Designing a minibinder against a protein-tyrosine-phosphatase

The target is a protein-tyrosine-phosphatase from Saprolegniaceae.

Target sequence: MLAELEQRAQTWKVQWASEILPGLWLGSGNAASKLETLQRHRITHILNVADDVPNFHPSAFTYGNLGVTDFGQDVGIRRVFPTAFAFLDDALARDDGRVLVHCAAGANRSATVVLAYLMHAKKMALADAWAHVRSRRRGICPLRDNRKELMAFELELFGCYSFQSLDAFLELR

Starting binder sequence: KLSEEEYDNLFVEFFLKELGEEVGTSERFADLLDDVAFLFDMFAAKYGKNSGKSIEELVKEFVKVMKETGELKKILDMAQ

Co-folded model of the target and the binder:
């Protein structure tokens, strides 16, 4: 156990953000707080999805704020998709545009926005968007209500579902 | 002055030391380290600012609070 803990301390690292598309990064509040690392990756835009994480470096980056609460909300996250997509499209259209999308954990709210963006901007089925984002950021785990919103958004966009059911989607962890 | 990476490495070292066997063997726990590091950063900013406490001392207090509030159990359950 002690030797195993020492080995994990040498190999288990805090991950910074994960690049999902060229110039589009997904991460946590930890990633958003690290000025030196943000600058090294030439981030220009930060989309703060969360209501409970401050903008850490407001003078250094162009911020968008979506104000999404975590857990138990009356209003679904789909409400912010038009604003999120406009911000992301504007940032990524710039030659030097590199954007971090984040919330507190980088696993639920911001992951949901990025999944939705892949469906919208790249015309990916939800199952394909899931596989892609998961391959680059293993820890994503949108909660039940956000997965329901993603399936509803997929139906709106494409007229069909790529998962058999919400329960089938929830089995993916 | 510690770099951002050096700070996070010390956090992980002290955090794993405090948890001991509670960590288990799940690689999924590693996926949660940036979330936990962020929680620690917020804790340290609120309760450790101008305290003179070391990172190790703050980690011990953080783990105690995480246990008392049930947040540690939630994280360990997610790592299953």
């Amino acid at each position: 156990m002690l030797a195993e803990l020492e080995q994990r301390a040498q190999t288990w690292k805090v991950q910074w953000a994960s690049e999902i598309l060229p110039g589009l990064w997904l991460g946590s509040g930890n990633a958003a707080s690290k000025l030196e690392t943000l600058q090294r990756h030439r981030i220009t835009h930060i989309l703060n999805v969360a209501d409970d994480v401050p903008n850490f470096h407001p003078s250094a980056f162009t911020y968008g704020n979506l104000g999404v609460t975590d857990f138990g909300q009356d209003v679904g996250i789909r409400r912010v998709f038009p604003t999120a997509f406009a911000f992301l499209d504007d940032a990524l259209a710039r030659d030097d545009g590199r954007v971090l999308v984040h919330c507190a954990a980088g696993a639920n709210r911001s992951a949901t926005v990025v999944l939705a963006y892949l469906m919208h901007a790249k015309k990916m089925a939800l199952a394909d968007a899931w596989a892609h984002v998961r391959s680059r950021r293993r820890g994503i785990c949108p909660l039940r209500d956000n997965r329901k919103e993603l399936m509803a958004f997929e139906l709106e966009l494409f007229g069909c579902y790529s998962f058999q059911s919400l329960d089938a989607f929830l089995e993916l962890r | 002055k510690l770099s951002e990476e050096e700070y996070d490495n010390l956090f992980v070292e002290f955090f794993l030391k405090e948890l001991g066997e509670e960590v288990g063997t799940s690689e999924r726990f590693a996926d949660l380290l940036d979330d936990v590091a962020f929680l620690f950063d917020m804790f340290a900013a609120k309760y450790g600012k101008n305290s003179g406490k070391s990172i190790e001392e703050l980690v011990k207090e953080f783990v105690k609070v995480m246990k008392e509030t049930g947040e540690l159990k939630k994280i360990l359950d997610m790592a299953q």

Every structure and binding verdict here comes from computed predictions, with no experiment behind it.

After swapping aspartate 8 to glutamate and glutamate 27 to threonine, does the binder grip the target more or less avidly? Far less avidly, the prediction says. In the starting design, the binder's first helix lays Asp8 against the target's Val14 and pairs it with Lys34 in a salt bridge, while Glu27, in a binder loop, grazes the target's Trp12 and Arg138. The variant cannot be placed reliably, and neither swap can be blamed alone. The start remains the incumbent, the best design so far and the base for the next.

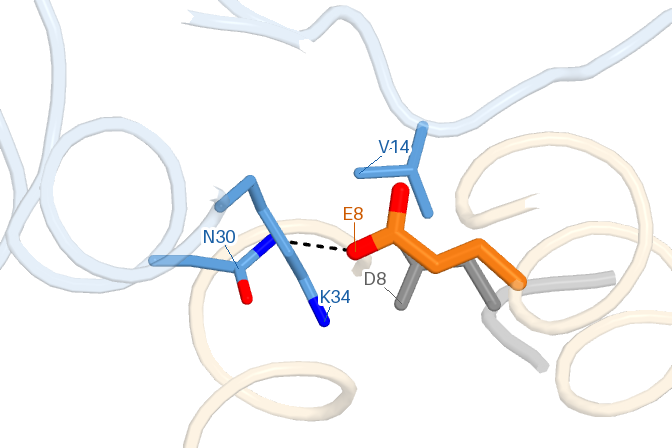
Aspartate 8 to glutamate near the target's Val14, Asn30 and Lys34, with the old side chain gray, the new one orange and target residues blue. Only one of the repeated predictions is pictured each time, with dashes for its possible hydrogen bonds; some don't hold up in repeat predictions, and the text doesn't count them.

Is the binder improved by swapping methionine 78 to isoleucine? It appears not; predicted binding hardly changes. Met78, in the binder's fourth helix, only brushes the target's Arg173, and isoleucine makes no lasting contact. So faint a touch seems dispensable, and the incumbent stays.

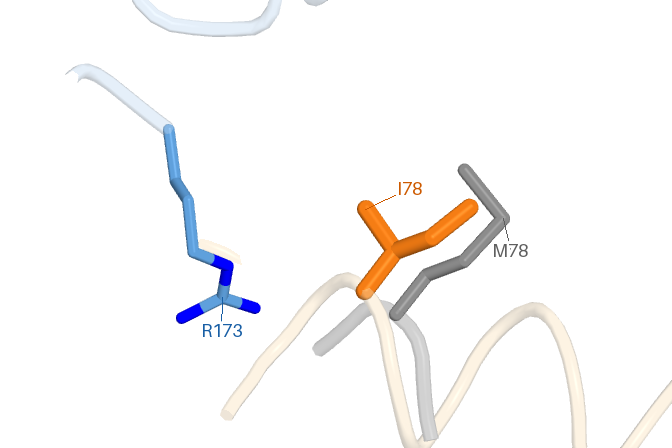
Methionine 78 to isoleucine, with the target's Arg173.

Does swapping glutamate 27 to isoleucine weaken or strengthen binding? It weakens predicted binding. The loop's light touch on the target's Trp12 and Arg138 disappears, and the binder's Leu16 slips off the target's Ala9. Glutamate may offer a useful negative charge near Arg138, or help shape the loop. The swap is dropped.

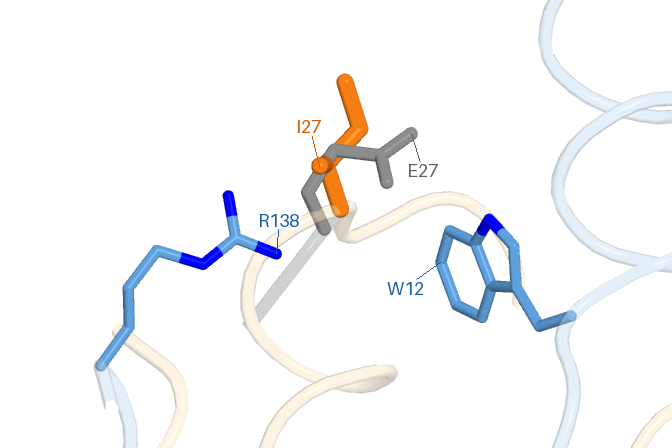
Glutamate 27 to isoleucine, with the target's Trp12 and Arg138.

If we swap glutamate 4 to alanine and glutamate 27 to methionine, does the binder hold on any differently? Yes, it is predicted to lose much of its hold. Glu4, in the binder's first helix, rests against the target's Lys34 and Glu36 and hydrogen bonds to Thr37 and the backbone of Leu35, Glu36 and Thr37. Alanine's side chain cannot make such bonds, but the loop also loses its glutamate, so the cause is uncertain. No dependable complex emerges, and the incumbent stands.

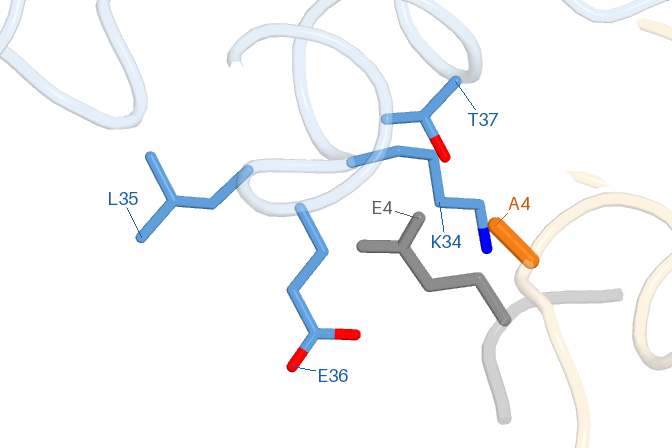
Glutamate 4 to alanine, with the target's Lys34, Leu35, Glu36 and Thr37.

How does swapping glutamate 27 to alanine alter the interaction? The predicted interaction is greatly diminished, with no trustworthy binding position, and the design is discarded. Glu27's slight contacts with the target's Trp12 and Arg138 do not explain so large a loss. Since both a small and a bulky nonpolar replacement do harm, its charge or polarity probably matters.

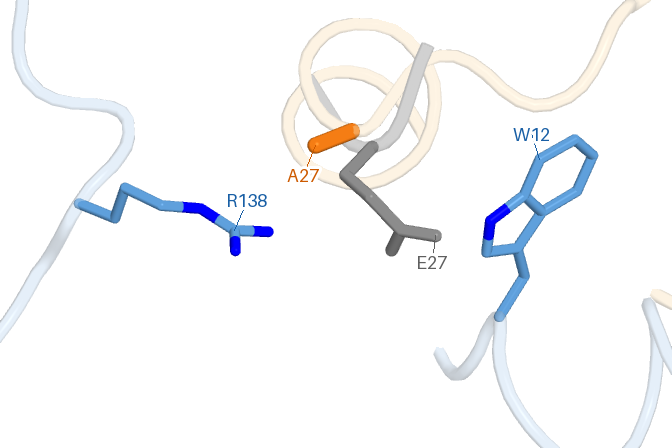
Glutamate 27 to alanine, with the target's Trp12 and Arg138.

For binding, is leucine 32 to tyrosine an upgrade or a downgrade? A predicted upgrade. Leu32, in the binder's second helix, has no persistent target contact, whereas tyrosine just reaches the target's Gly139. The binder's Gln80 also gains a backbone hydrogen bond to the target's Arg173. Glycine leaves its backbone exposed, which may suit a long, flat side chain with a polar tip. This design becomes the incumbent.

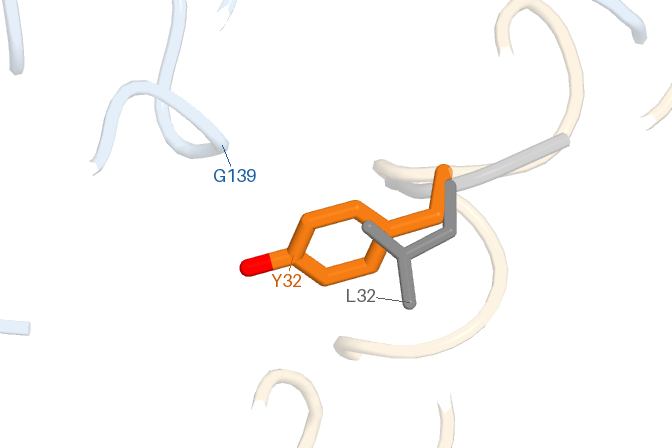
Leucine 32 to tyrosine, with the target's Gly139.

After swapping glutamate 4 to glutamine, does the binder grip more or less avidly? Much less avidly, it seems, as the model finds no convincing placement. Glutamine keeps nearly the same shape but lacks the charge. Despite the like-charged Glu36 nearby, a carboxylate probably suits the target's backbone NH groups from Leu35 to Thr37, and its positive Lys34, better than an amide does. Glu4 stays.

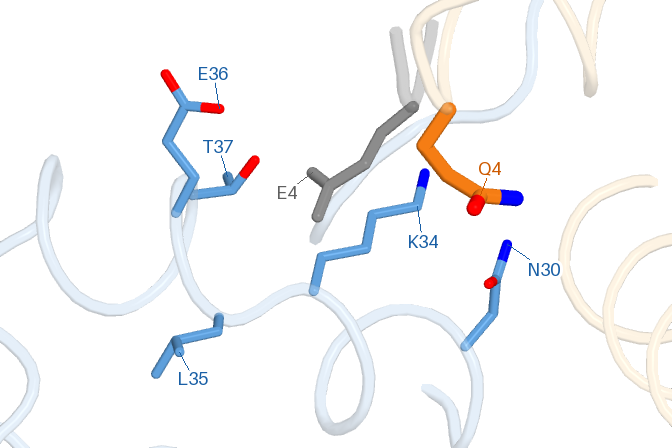
Glutamate 4 to glutamine, with the target's Asn30 and Lys34 through Thr37.

Is the binder improved by swapping glycine 20 to tyrosine and alanine 30 to lysine? It appears so; predicted binding improves. In the binder's first helix, Gly20 skims the target's Leu5, and Tyr20 lightly meets Arg8 instead. In the second helix, Lys30 lies against the target's Trp12, as alanine did. Elsewhere, the binder's Tyr32 settles onto Gly139 and its Asn9 hydrogen bonds to Lys13, while its Glu21 and Asp31 leave Met1 and Gly139, respectively. This design cannot apportion the credit, and both swaps enter the incumbent.

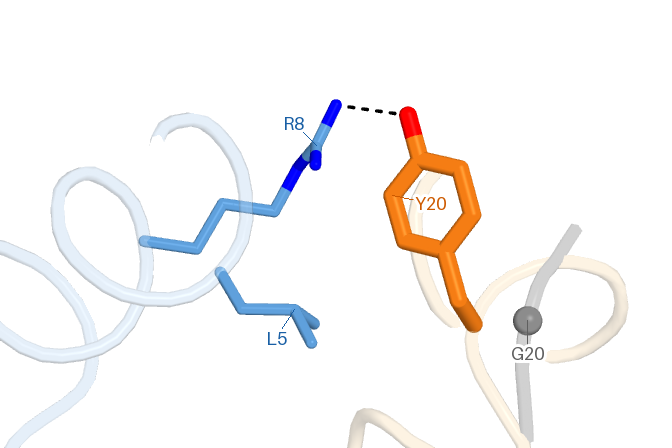
Glycine 20 to tyrosine, with the target's Leu5 and Arg8.

Does swapping leucine 16 to glutamine and alanine 37 to leucine weaken or strengthen binding? It sharply weakens predicted binding, leaving the binder's position unresolved. In the incumbent, Leu16 in the first helix nestles against the target's Arg8 and Trp12, and Ala37 in the second meets Val14. Glutamine may be too polar for its spot, leucine too bulky for its own, or both. Neither is kept.

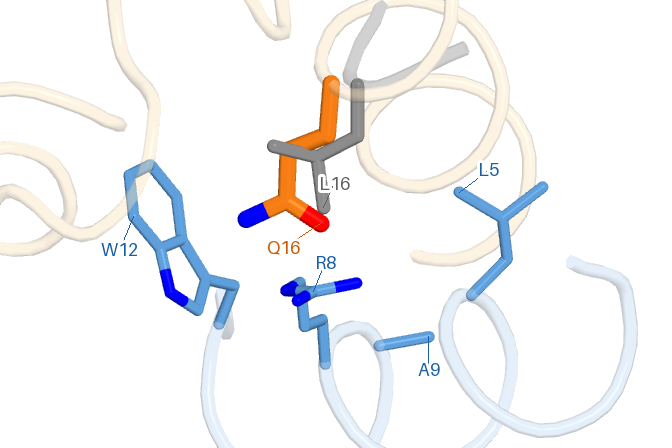
Leucine 16 to glutamine, with the variant laid onto the earlier design's pose, near the target's Leu5, Arg8, Ala9 and Trp12.

If we swap phenylalanine 15 to alanine, does the binder hold on any differently? Yes, its predicted hold loosens. Neither side chain at this first-helix position keeps contact with the target. The binder even gains contacts elsewhere, including a salt bridge from Glu27 to the target's Arg8, so the interface does not account for the loss. Perhaps the ring supports the binder's own fold. Phe15 stays.

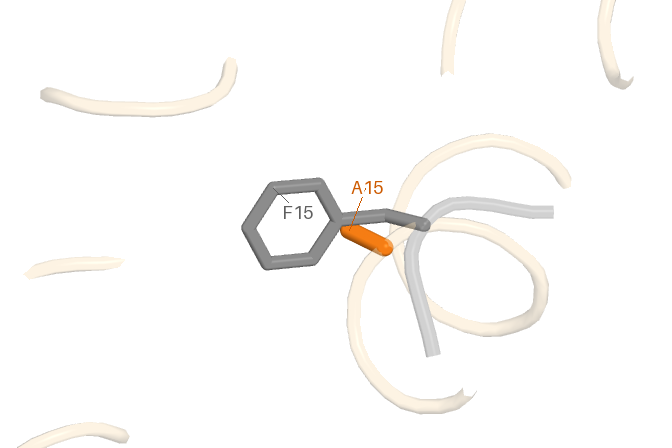
Phenylalanine 15 to alanine, with no target residue close enough to draw.

How does swapping aspartate 35 to tyrosine alter the interaction? The predicted interaction is enhanced. Asp35, in the binder's second helix, touches the target's Ala105, while tyrosine covers Ala104 as well. An aromatic ring plausibly suits these small nonpolar residues better than a charge does. The binder also gains hydrogen bonds from Asp8 to the target's Asn30 and from Tyr32 to the Gly139 backbone, though its Asn9 and Ala37 let go of Lys13 and Val14. This is the new incumbent.

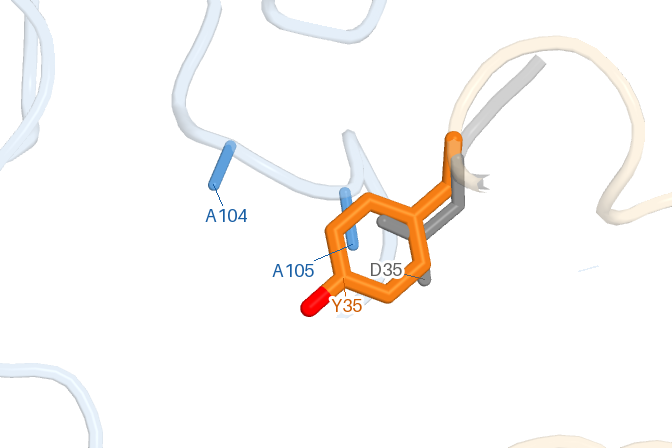
Aspartate 35 to tyrosine, with the target's Ala104 and Ala105.

For binding, is arginine 28 to lysine an upgrade or a downgrade? Neither; it is predicted to be a sideways move. Arg28, in the binder's second helix, hydrogen bonds to the backbone of the target's Arg138 but sits amid the like charges of Arg134, Arg138 and Arg173. Lysine merely grazes Arg173, so reduced repulsion may offset the lost bond. The incumbent is unchanged.

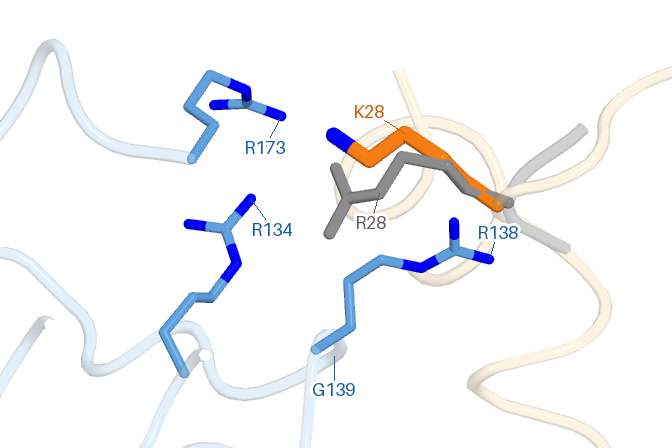
Arginine 28 to lysine, with the target's Arg134, Arg138, Gly139 and Arg173.

After swapping phenylalanine 29 to methionine, does the binder grip more or less avidly? Apparently neither; predicted binding looks unchanged. Both side chains lean on the target's Trp12 from the second helix, suggesting that nonpolar bulk serves here even without a ring. Phe29 is retained.

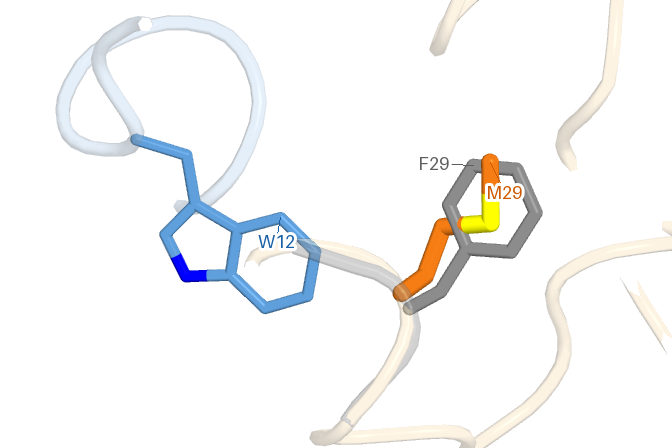
Phenylalanine 29 to methionine, with the target's Trp12.

Is the binder improved by swapping lysine 30 to glutamate? It appears not; the prediction stays about level. Glutamate keeps the contact with the target's Trp12, removes a like charge near Arg138 and hydrogen bonds to the Lys13 backbone. Meanwhile the binder's Tyr20 shifts from the target's Arg8 to Glu6. Charge seems to matter little at position 30, and the incumbent stands.

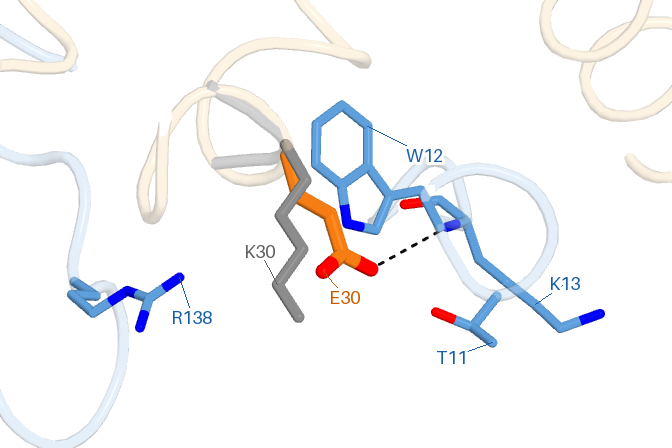
Lysine 30 to glutamate, with the target's Thr11, Trp12, Lys13 and Arg138.

Does swapping aspartate 34 to glutamine weaken or strengthen binding? It weakens binding in the model. Asp34, in the binder's second helix, forms a salt bridge with the target's Arg137, hydrogen bonds to Ser28 and rests against Asn30. Glutamine still touches Ser28 but offers Arg137 only a neutral hydrogen bond, and the binder's Asp8 loses its bond to Asn30. A short acid seems the better fit, so Asp34 stays.

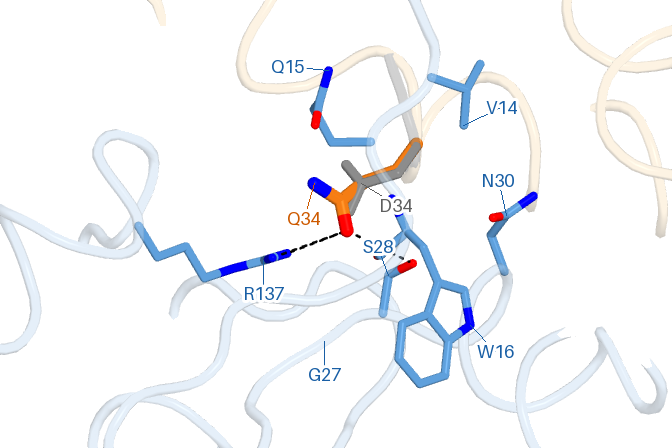
Aspartate 34 to glutamine, with target residues including Ser28, Asn30 and Arg137.

If we swap phenylalanine 38 to valine, does the binder hold on any differently? Yes, its predicted hold falls steeply. From the second helix, Phe38 spreads across the target's Gly29, Asn30, Val53, Phe56 and Ala104. Valine falls short of Val53 and Ala104, and the binder's Met42 also loses the target's Phe56. The smaller side chain probably leaves a largely nonpolar pocket underfilled, and it is not adopted.

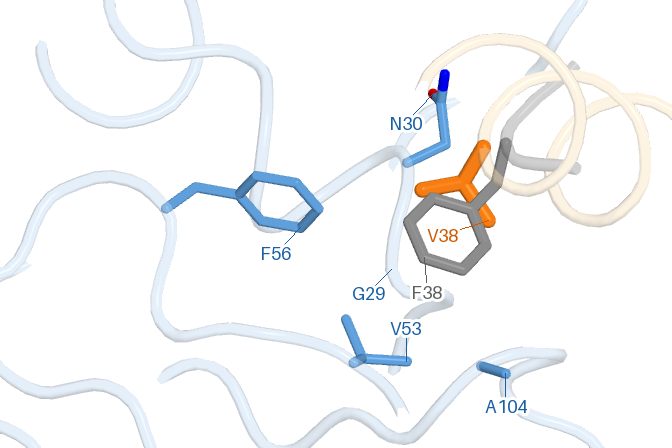
Phenylalanine 38 to valine, with the target's Gly29, Asn30, Val53, Phe56 and Ala104.

How does swapping lysine 30 to alanine alter the interaction? It leaves predicted binding essentially unaltered, and the incumbent stays. Alanine still meets the target's Trp12, with no like charge near Arg138. The binder's Ala37 regains Val14, while its Tyr20 leaves Arg8. Because undoing the lysine costs so little, the earlier paired gain probably came mainly from Tyr20.

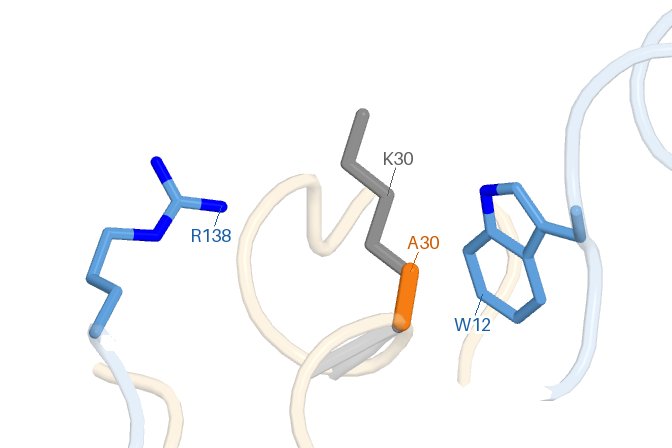
Lysine 30 to alanine, with the target's Trp12 and Arg138.

The best design overall carries Tyr20, Lys30, Tyr32 and Tyr35. Its modelled interface is confident, and it is predicted to bind far better than the start.

Final binder sequence: KLSEEEYDNLFVEFFLKELYEEVGTSERFKDYLDYVAFLFDMFAAKYGKNSGKSIEELVKEFVKVMKETGELKKILDMAQ

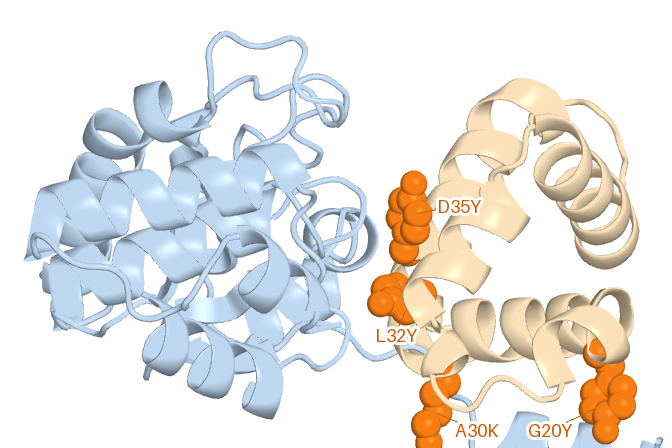
The whole final complex, with the target pale blue, the binder pale orange and side chains that differ from the start as orange spheres.

The predictions favor a binder with acids at position 4, against the target's Leu35 to Thr37 backbone, at 34, opposite Arg137, and at 27, in the loop near Arg138. The acids at binder positions 8 and 31 also pair with the target's Lys34 and Arg138, though neither is tested alone. The predictions favor a large aromatic at 38 for the pocket by the target's Val53 and Phe56, and tyrosines at 35 over Ala104 and Ala105, at 32 against Gly139, and probably at 20 along the helix bearing Leu5 and Arg8. Nonpolar binder residues 16, 23, 29 and 33 surround the target's Trp12, while positions 28, 29, 30 and 78 tolerate the swaps tried. The changes to avoid, by these predictions, are neutralizing Glu4, Glu27 or Asp34, shrinking Phe38 or Phe15, and combining glutamine at 16 with leucine at 37.